# Pairing with a strand of the FREM2 Calx-beta domain

How does a small protein hold on to a site that mixes bare backbone, greasy side chains and flexible charges? Backbone needs hydrogen-bond partners, hydrophobic groups need cover, and charges need compensation for any water they give up. That is the problem posed by our target, a Calx-beta domain of human FRAS1-related extracellular matrix protein 2 (FREM2).

Here is the target: TLIRIRDDADKTVIKFGETKFSVTEPKEPGESVVIRIPVIRQGDTSKVSIVRVHTKDGSATSGEDYHPVSEEIEFKEGETQHVVEIEVTFDGVREMREAFTVHLK

And here is the starting minibinder, 67 residues long: RRLRLRGVNPNTLLIMRPRDGLITFRLEEVEDGEVELVPVAFEPDDPDAEVTDEDFEFAARIIAAAQ

The two are predicted to dock like this:
């Protein structure tokens, strides 16, 4: 956009960013991994934005394979990133695929 | 490698234990009505492991069911 170079800057976009893993050294049965999920705001960041993040079971079961999340994230003026942490244990059979989803509203 | 989905909300992230390790998939918009399933983090127990076609297909099935 030759003349409207920063149209993207006028629009607020909130989305998942990079996911970082943290690994807890096994010490006890049922110890878990914490997944750090960036939720980022791009474009117009000058105002307050509120978004809801929540988990939803797939084949993985909340309470057994992961700790569920349902929370609001508030981006204050100028803020561009928040991190949501999800604790995952996957206590079932390691050879089975198990999954759940995380949604932004 | 390029698994595309239609009718899926791109603000969805999938976290999966494959047969080995942990994968996180993110959806990326590629065209109107289509998103691409992209592995953005992969932590295999076996350092030589790769994300498989079965991993993609499983992830797509779970995402579709979650819509």
């Amino acid at each position: 956009t030759l003349i409207r170079i920063r149209d993207d800057a006028d629009k607020t976009v909130i989305k998942f960013g990079e996911t970082k893993f943290s690994v807890t050294e096994p010490k006890e049965p049922g110890e878990s991994v914490v997944i750090r999920i960036p939720v980022i705001r791009q474009g117009d960041t000058s105002k307050v934005s509120i978004v809801r993040v929540h988990t939803k079971d797939g084949s993985a079961t909340s309470g057994e394979d992961y700790h569920p999340v349902s929370e609001e994230i508030e981006f204050k003026e100028g803020e561009t990133q928040h991190v949501v942490e999800i604790e995952v244990t996957f206590d079932g059979v390691r050879e089975m695929r198990e999954a759940f989803t995380v949604h932004l509203k | 490698r390029r698994l595309r989905l239609r009718g899926v909300n791109p603000n969805t992230l999938l976290i999966m234990r494959p047969r080995d390790g942990l994968i996180t998939f993110r959806l990326e918009e590629v065209e109107d009505g289509e998103v691409e399933l992209v592995p953005v983090a992969f932590e295999p127990d076996d350092p030589d492991a790769e994300v498989t076609d079965e991993d993609f297909e499983f992830a797509a099935r779970i995402i579709a069911a979650a819509q």

However plausible they look, the structures and binding effects are all predictions, with nothing measured.

The binder's second strand pairs with the backbone of target E98, F100 and V102. Binder L13 and I15 face hydrophobic residues, including target F16, I35 and I37, while binder L14 and M16 lie along target R97, A99 and T101. Further strands and a helix flank this pairing. We compare each variant with the reference, the best design so far.

## 1. L14->V/M16->F

This variant's engagement with the target likely fades. On the pairing strand, L14 rests against target A99 and T101, which the shorter valine only grazes. Phenylalanine keeps methionine's partners, target R97 and A99. Looser packing may be the cost, but we cannot separate the swaps, and neither is kept.

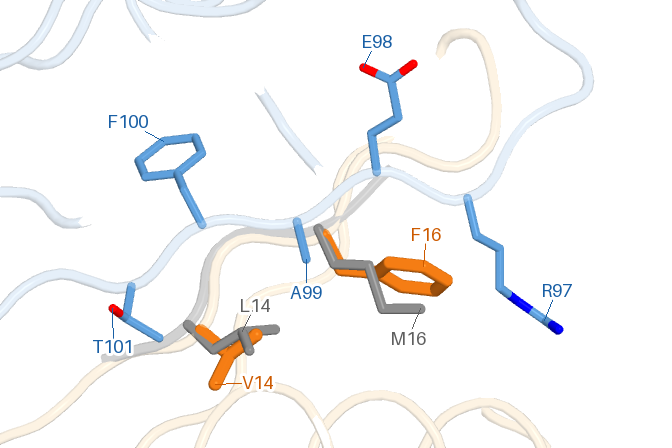
L14->V/M16->F beside target R97 to T101, with old side chains gray, new ones orange and target residues blue. Here and below, any dashes link polar atoms that lie close in one sampled model; only those that persist from model to model count as bonds in the text.

## 2. R26->Q/F56->L

The predicted consequence of these swaps is strengthened binding. In the third strand, R26 leans on target F16, whereas glutamine hydrogen-bonds to the backbone of target G17. A neutral amide may suit that loop better. Helix position 56 makes no lasting target contact either way, though it could act through the fold. Both swaps enter the reference.

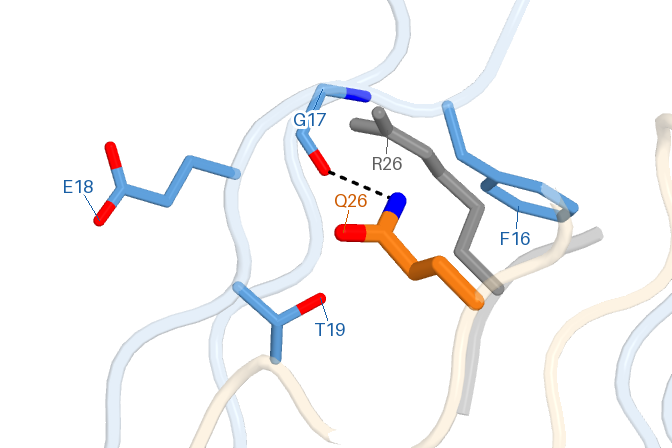
R26->Q beside target F16, G17, E18 and T19.

## 3. L13->A/P18->T/A66->D

The modelled affinity conferred by this trio exceeds that of the reference. Alanine keeps the backbone bond to target V102 and touches target F16, but gives up leucine's packing against I37 and V102. Binder position 18 stays peripheral. At the helix end, aspartate adds a salt bridge to target K56 and hydrogen bonds to target T101 and H103. No swap can claim the gain alone, and all three go forward.

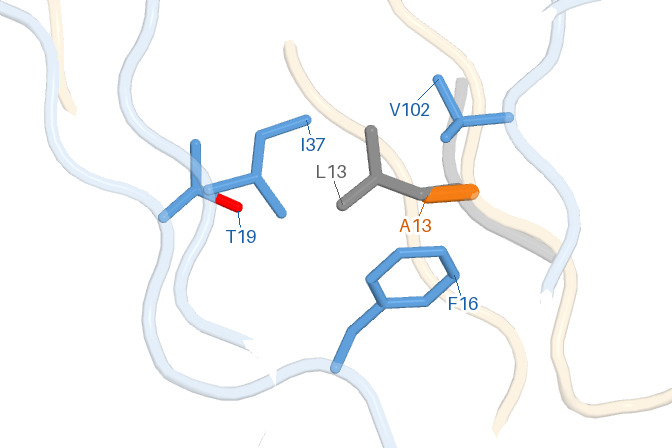
L13->A among target F16, T19, I37 and V102.

## 4. A13->L/M16->V

The binder with these swaps is predicted, with some doubt, to be a weaker hit. Leucine regains target I37, while valine loses methionine's packing on target R97 and barely reaches A99. Binder N11 also loses its hydrogen bond to target I14, so the strand may sit less comfortably. The reference stands.

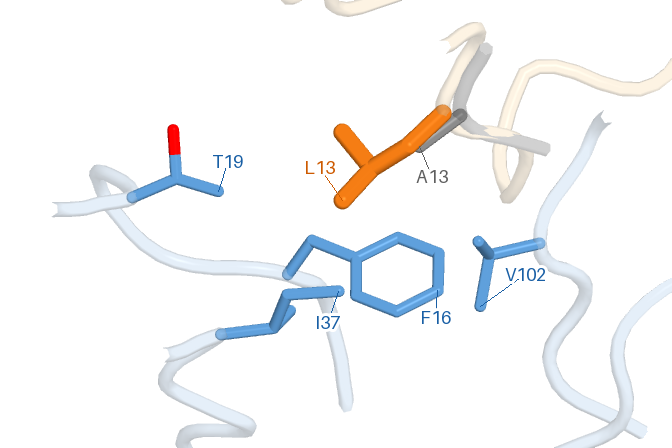
A13->L among target F16, T19, I37 and V102.

## 5. I15->F/D66->S

For this variant, the interface is computed to bind no differently. On the pairing strand, phenylalanine keeps isoleucine's contacts with target I35 and F100 and adds F21 and V88. Serine gives up the salt bridge to target K56. The swaps could each be neutral, or they could cancel, and the pair is set aside.

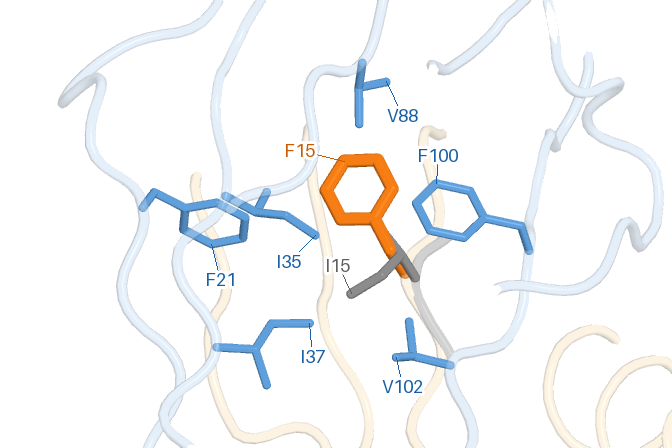
I15->F among target F21, I35, V88 and F100.

## 6. V40->N

With V40->N, engagement likely remains steady. This fourth-strand valine has no persistent target contact, and asparagine merely skims target G17 to F21. An amide that stays mostly in water would have little to add. We keep valine.

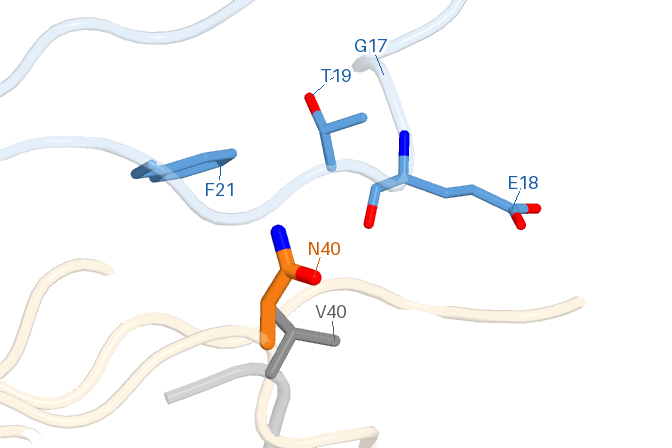
V40->N near target G17, E18, T19 and F21.

## 7. A13->H/G21->W

The expected consequence here is weakened binding. Histidine reaches target I37 as well as F16, bringing a polar ring into hydrophobic surroundings, and binder N11 and Q26 lose hydrogen bonds to target backbone. Binder position 21 stays off the interface, though replacing a glycine could strain the third strand. Either swap may be responsible, and both are dropped.

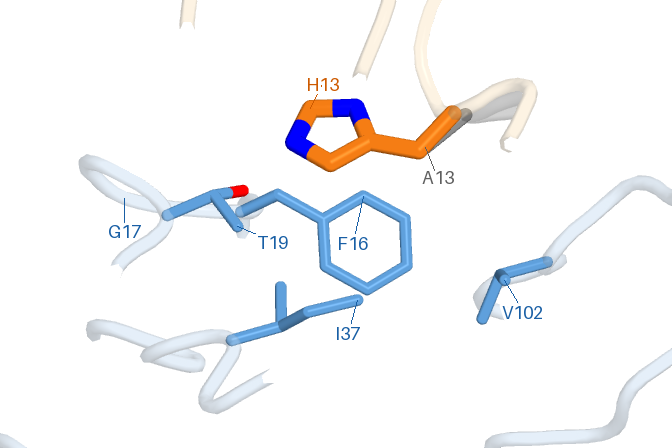
A13->H among target F16, G17, I37 and V102.

## 8. A13->L/M16->I

The predicted affinity with this pair trails that of the reference. Leucine again reaches target I37, and isoleucine holds target A99 but lets go of R97. Binder N11 loses its backbone pairing and packing with target L104. Perhaps the added hydrophobic contact cannot pay for fraying beside the strand. We keep neither swap.

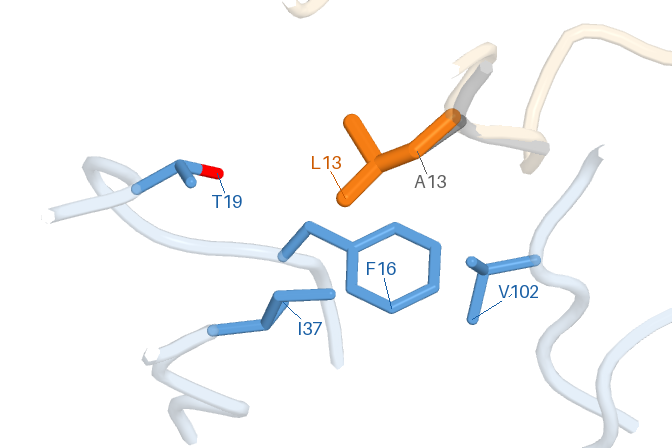
A13->L with target F16, T19, I37 and V102.

## 9. A13->L/L14->V/F42->A

This binder is probably a weaker hit in the prediction, so the reference stays. Leucine adds target I37, valine loosens the contact with target A99 and T101, and alanine in the fourth strand settles against target F21, which phenylalanine only brushed. Restoring L13 keeps accompanying setbacks, although always alongside other swaps.

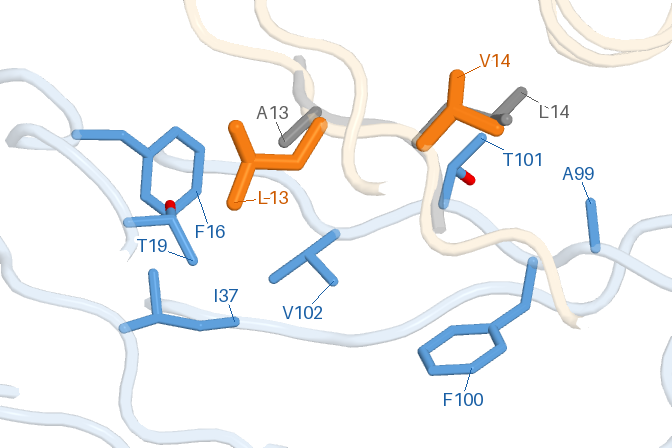
A13->L/L14->V with target F16, I37 and A99 to V102.

## 10. L22->V/T24->L/L56->I

With these swaps, the modelled interface binds about as well as before. In the third strand, position 22 trades target F21 and I35 for F90, while leucine at 24 extends beyond target T19 to F21 and I37. Binder position 56 remains out of contact. Hydrophobic cover seems simply to be redistributed, and nothing is carried forward.

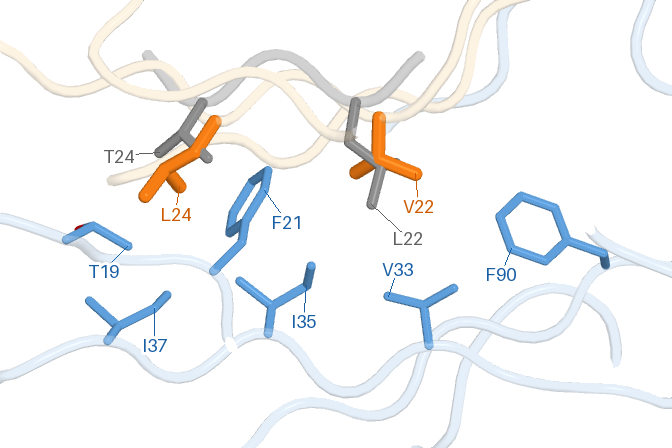
L22->V/T24->L among target T19, F21, I35, I37 and F90.

## 11. T18->D

The T18->D variant's engagement likely holds level. You might expect a carboxylate at the end of the pairing strand to attract target R94 and R97. Like threonine, however, it hardly meets them, and no salt bridge forms. Threonine stays.

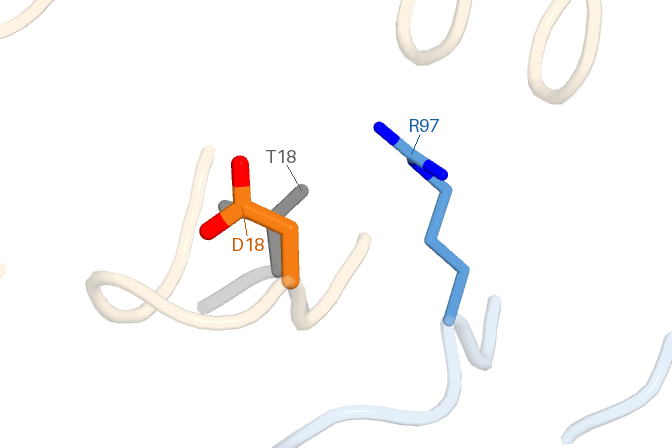
T18->D near target R97.

## 12. L22->V

The computed consequence of L22->V alone is preserved binding. Leucine contacts target F21 and I35, and valine contacts target V33 and I35. This hydrophobic patch appears broad enough to accept either aliphatic shape. The reference retains leucine.

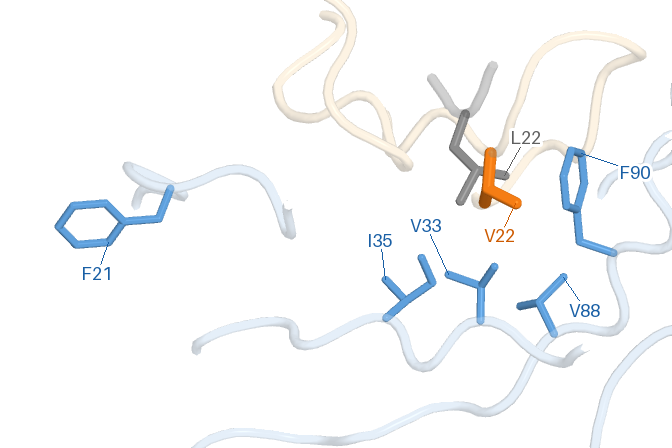
L22->V among target F21, V33, I35, V88 and F90.

## 13. D66->S

The predicted affinity conferred by D66->S surpasses that of the reference. Serine keeps the backbone hydrogen bond to target K56 and the packing on target T101, but loses the salt bridge and aspartate's other hydrogen bonds. Those losses do not explain a gain. Possibly serine costs less to desolvate, or the helix seats better, since binder I62 regains target A99.

Serine joins the reference. Looking back, this suggests that I15->F offset its benefit in variant 5.

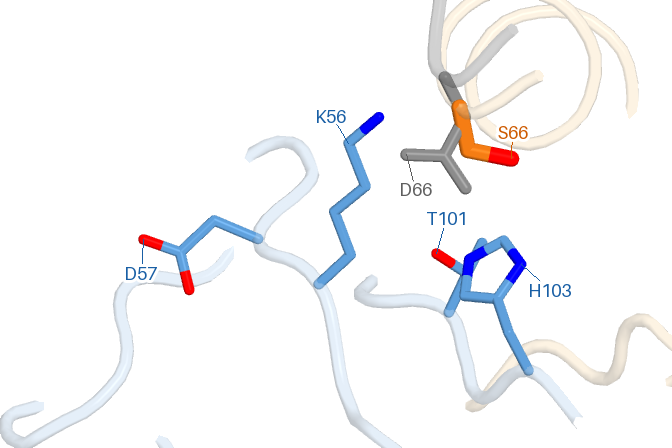
D66->S beside target K56, D57, T101 and H103.

## 14. A13->I/Q26->S

The binder with this pair is modelled as a comparable hit. Isoleucine extends alanine's packing from target F16 to F21, I37 and V102, while serine loses glutamine's hydrogen bonds to target G17 and T19. A gain may be balancing a loss, so we cannot say that position 13 must be tiny. The reference is unchanged.

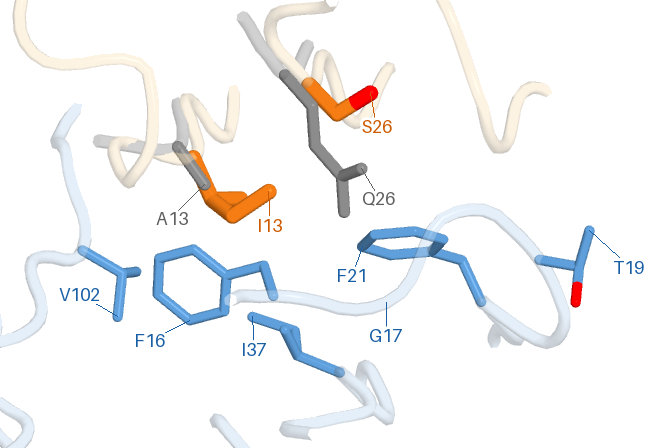
A13->I/Q26->S among target F16, G17, T19, F21, I37 and V102.

## 15. L14->W/I63->L

For this variant, the interface is predicted to bind far worse. Tryptophan keeps target T101 but loses A99, and helix position 63 loses its faint contact with target T101. Binder I62 and S66 also lose packing on that target strand. The bulky indole may wedge the helix away, though its effect is not isolated. Both swaps are discarded.

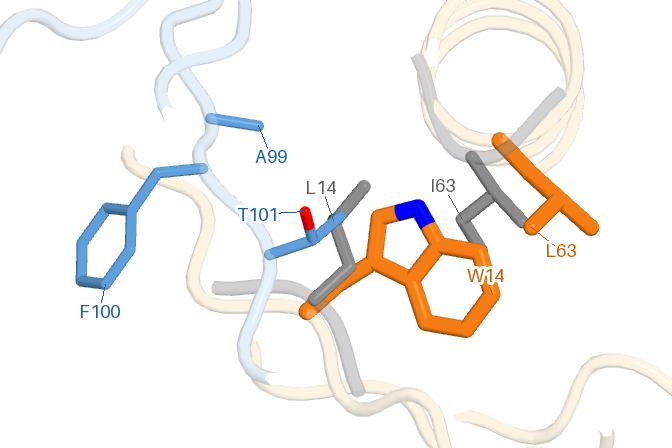
L14->W/I63->L beside target A99, F100 and T101.

## 16. E43->Y

Engagement likely stays much the same with E43->Y. The fourth-strand glutamate lies against target F21 and V33, whereas tyrosine moves to target V23 and E25. Binder L22 and T24 shed some packing too. This looks like an even exchange, and glutamate remains.

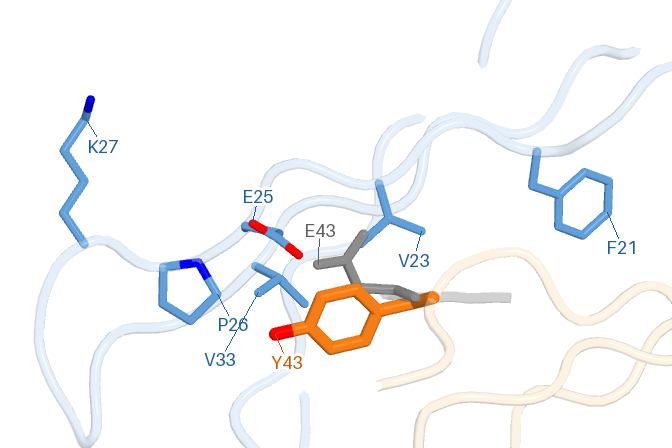
E43->Y near target F21, V23, E25 and V33.

## 17. A13->E

The predicted consequence of A13->E is greatly weakened binding. The binder adopts a different pose, in which position 13 abandons target F16 and V102 and pairs with the backbone of target T19 and F21. Burying a carboxylate among hydrophobic groups is costly, which plausibly drives the rearrangement. We keep alanine.

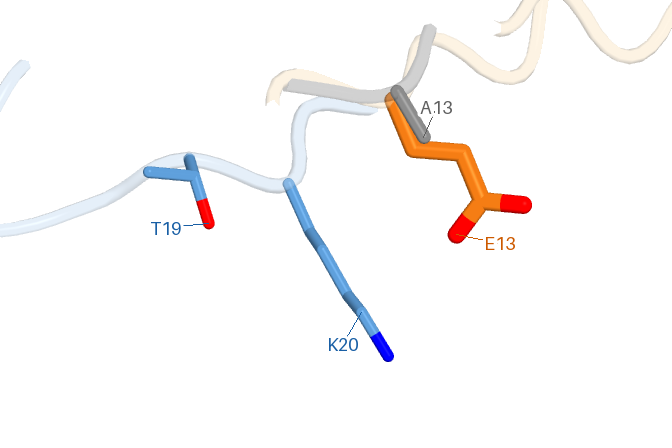
A13->E near target T19 and K20, with the old binder laid onto the new pose.

## 18. M16->V

The computed affinity with M16->V roughly equals that of the reference. Valine retains target A99 and loses R97, while binder R17 gains hydrogen bonds to the backbone of target G92 and V93. Methionine stays, but seems dispensable. That points toward A13->L as the liability in variant 4, although the reference has since changed.

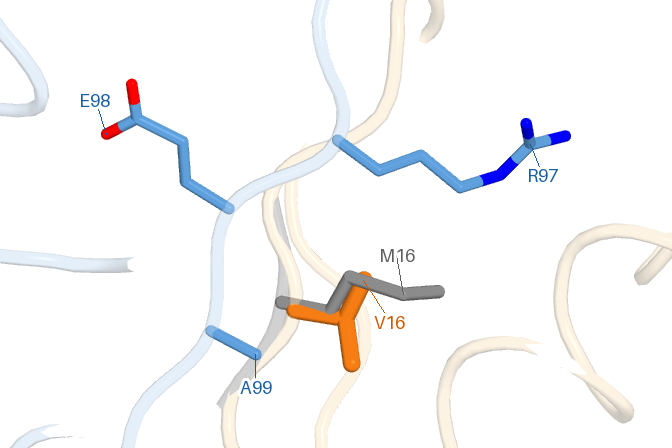
M16->V beside target R97, E98 and A99.

## 19. L14->T

The binder with L14->T is expected to be a comparable hit. Threonine keeps leucine's contact with target T101 and gives up A99. It is a good strand former, and its tolerance here cautions against blaming the earlier L14->V variants on a shorter side chain alone. Leucine is retained.

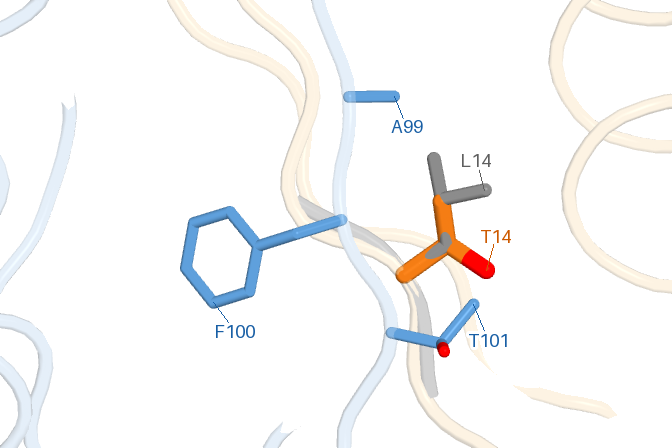
L14->T beside target A99, F100 and T101.

## What this target wants

The best design overall carries L13->A/P18->T/R26->Q/F56->L/A66->S, and its predicted binding is far better than that of the start.

Here is its sequence: RRLRLRGVNPNTALIMRTRDGLITFQLEEVEDGEVELVPVAFEPDDPDAEVTDEDLEFAARIIAASQ

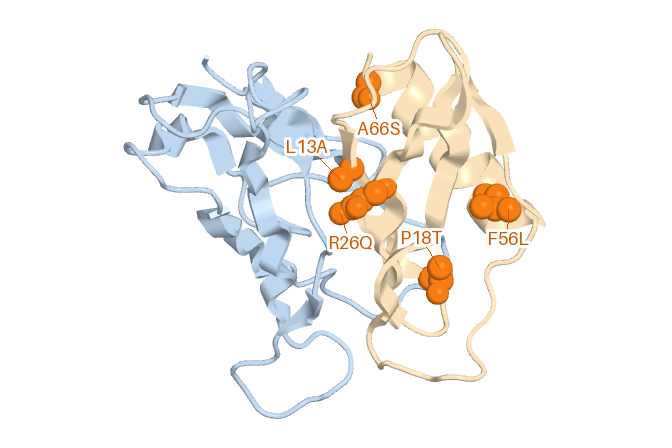
The final complex, with the target pale blue, the binder pale orange and side chains that differ from the start shown as orange spheres.

The predictions favor an interface built on backbone pairing, with binder N11, A13, I15 and R17 meeting target L104, V102, F100 and E98, respectively. On the hydrophobic face, they favor alanine at binder position 13 and isoleucine at 15. Isoleucine at 13 is tolerated in one combination, while variants putting leucine or histidine there tend to fall behind. Binder position 22 accepts leucine or valine, and glutamine at 26 offers hydrogen bonds to target G17 and T19.

On the other face, moderate side chains suffice: leucine or threonine at binder position 14, and methionine or valine at 16. The helix brings E54 and D55 to target R97 and I62 to target A99, and serine is preferred to aspartate at its position 66.

Above all, the predictions argue against glutamate at binder position 13 and, less directly, tryptophan at 14. They give no automatic reward for an extra salt bridge or a larger hydrophobic group, and appear to favor side chains that leave the paired strand and its neighboring helix well seated.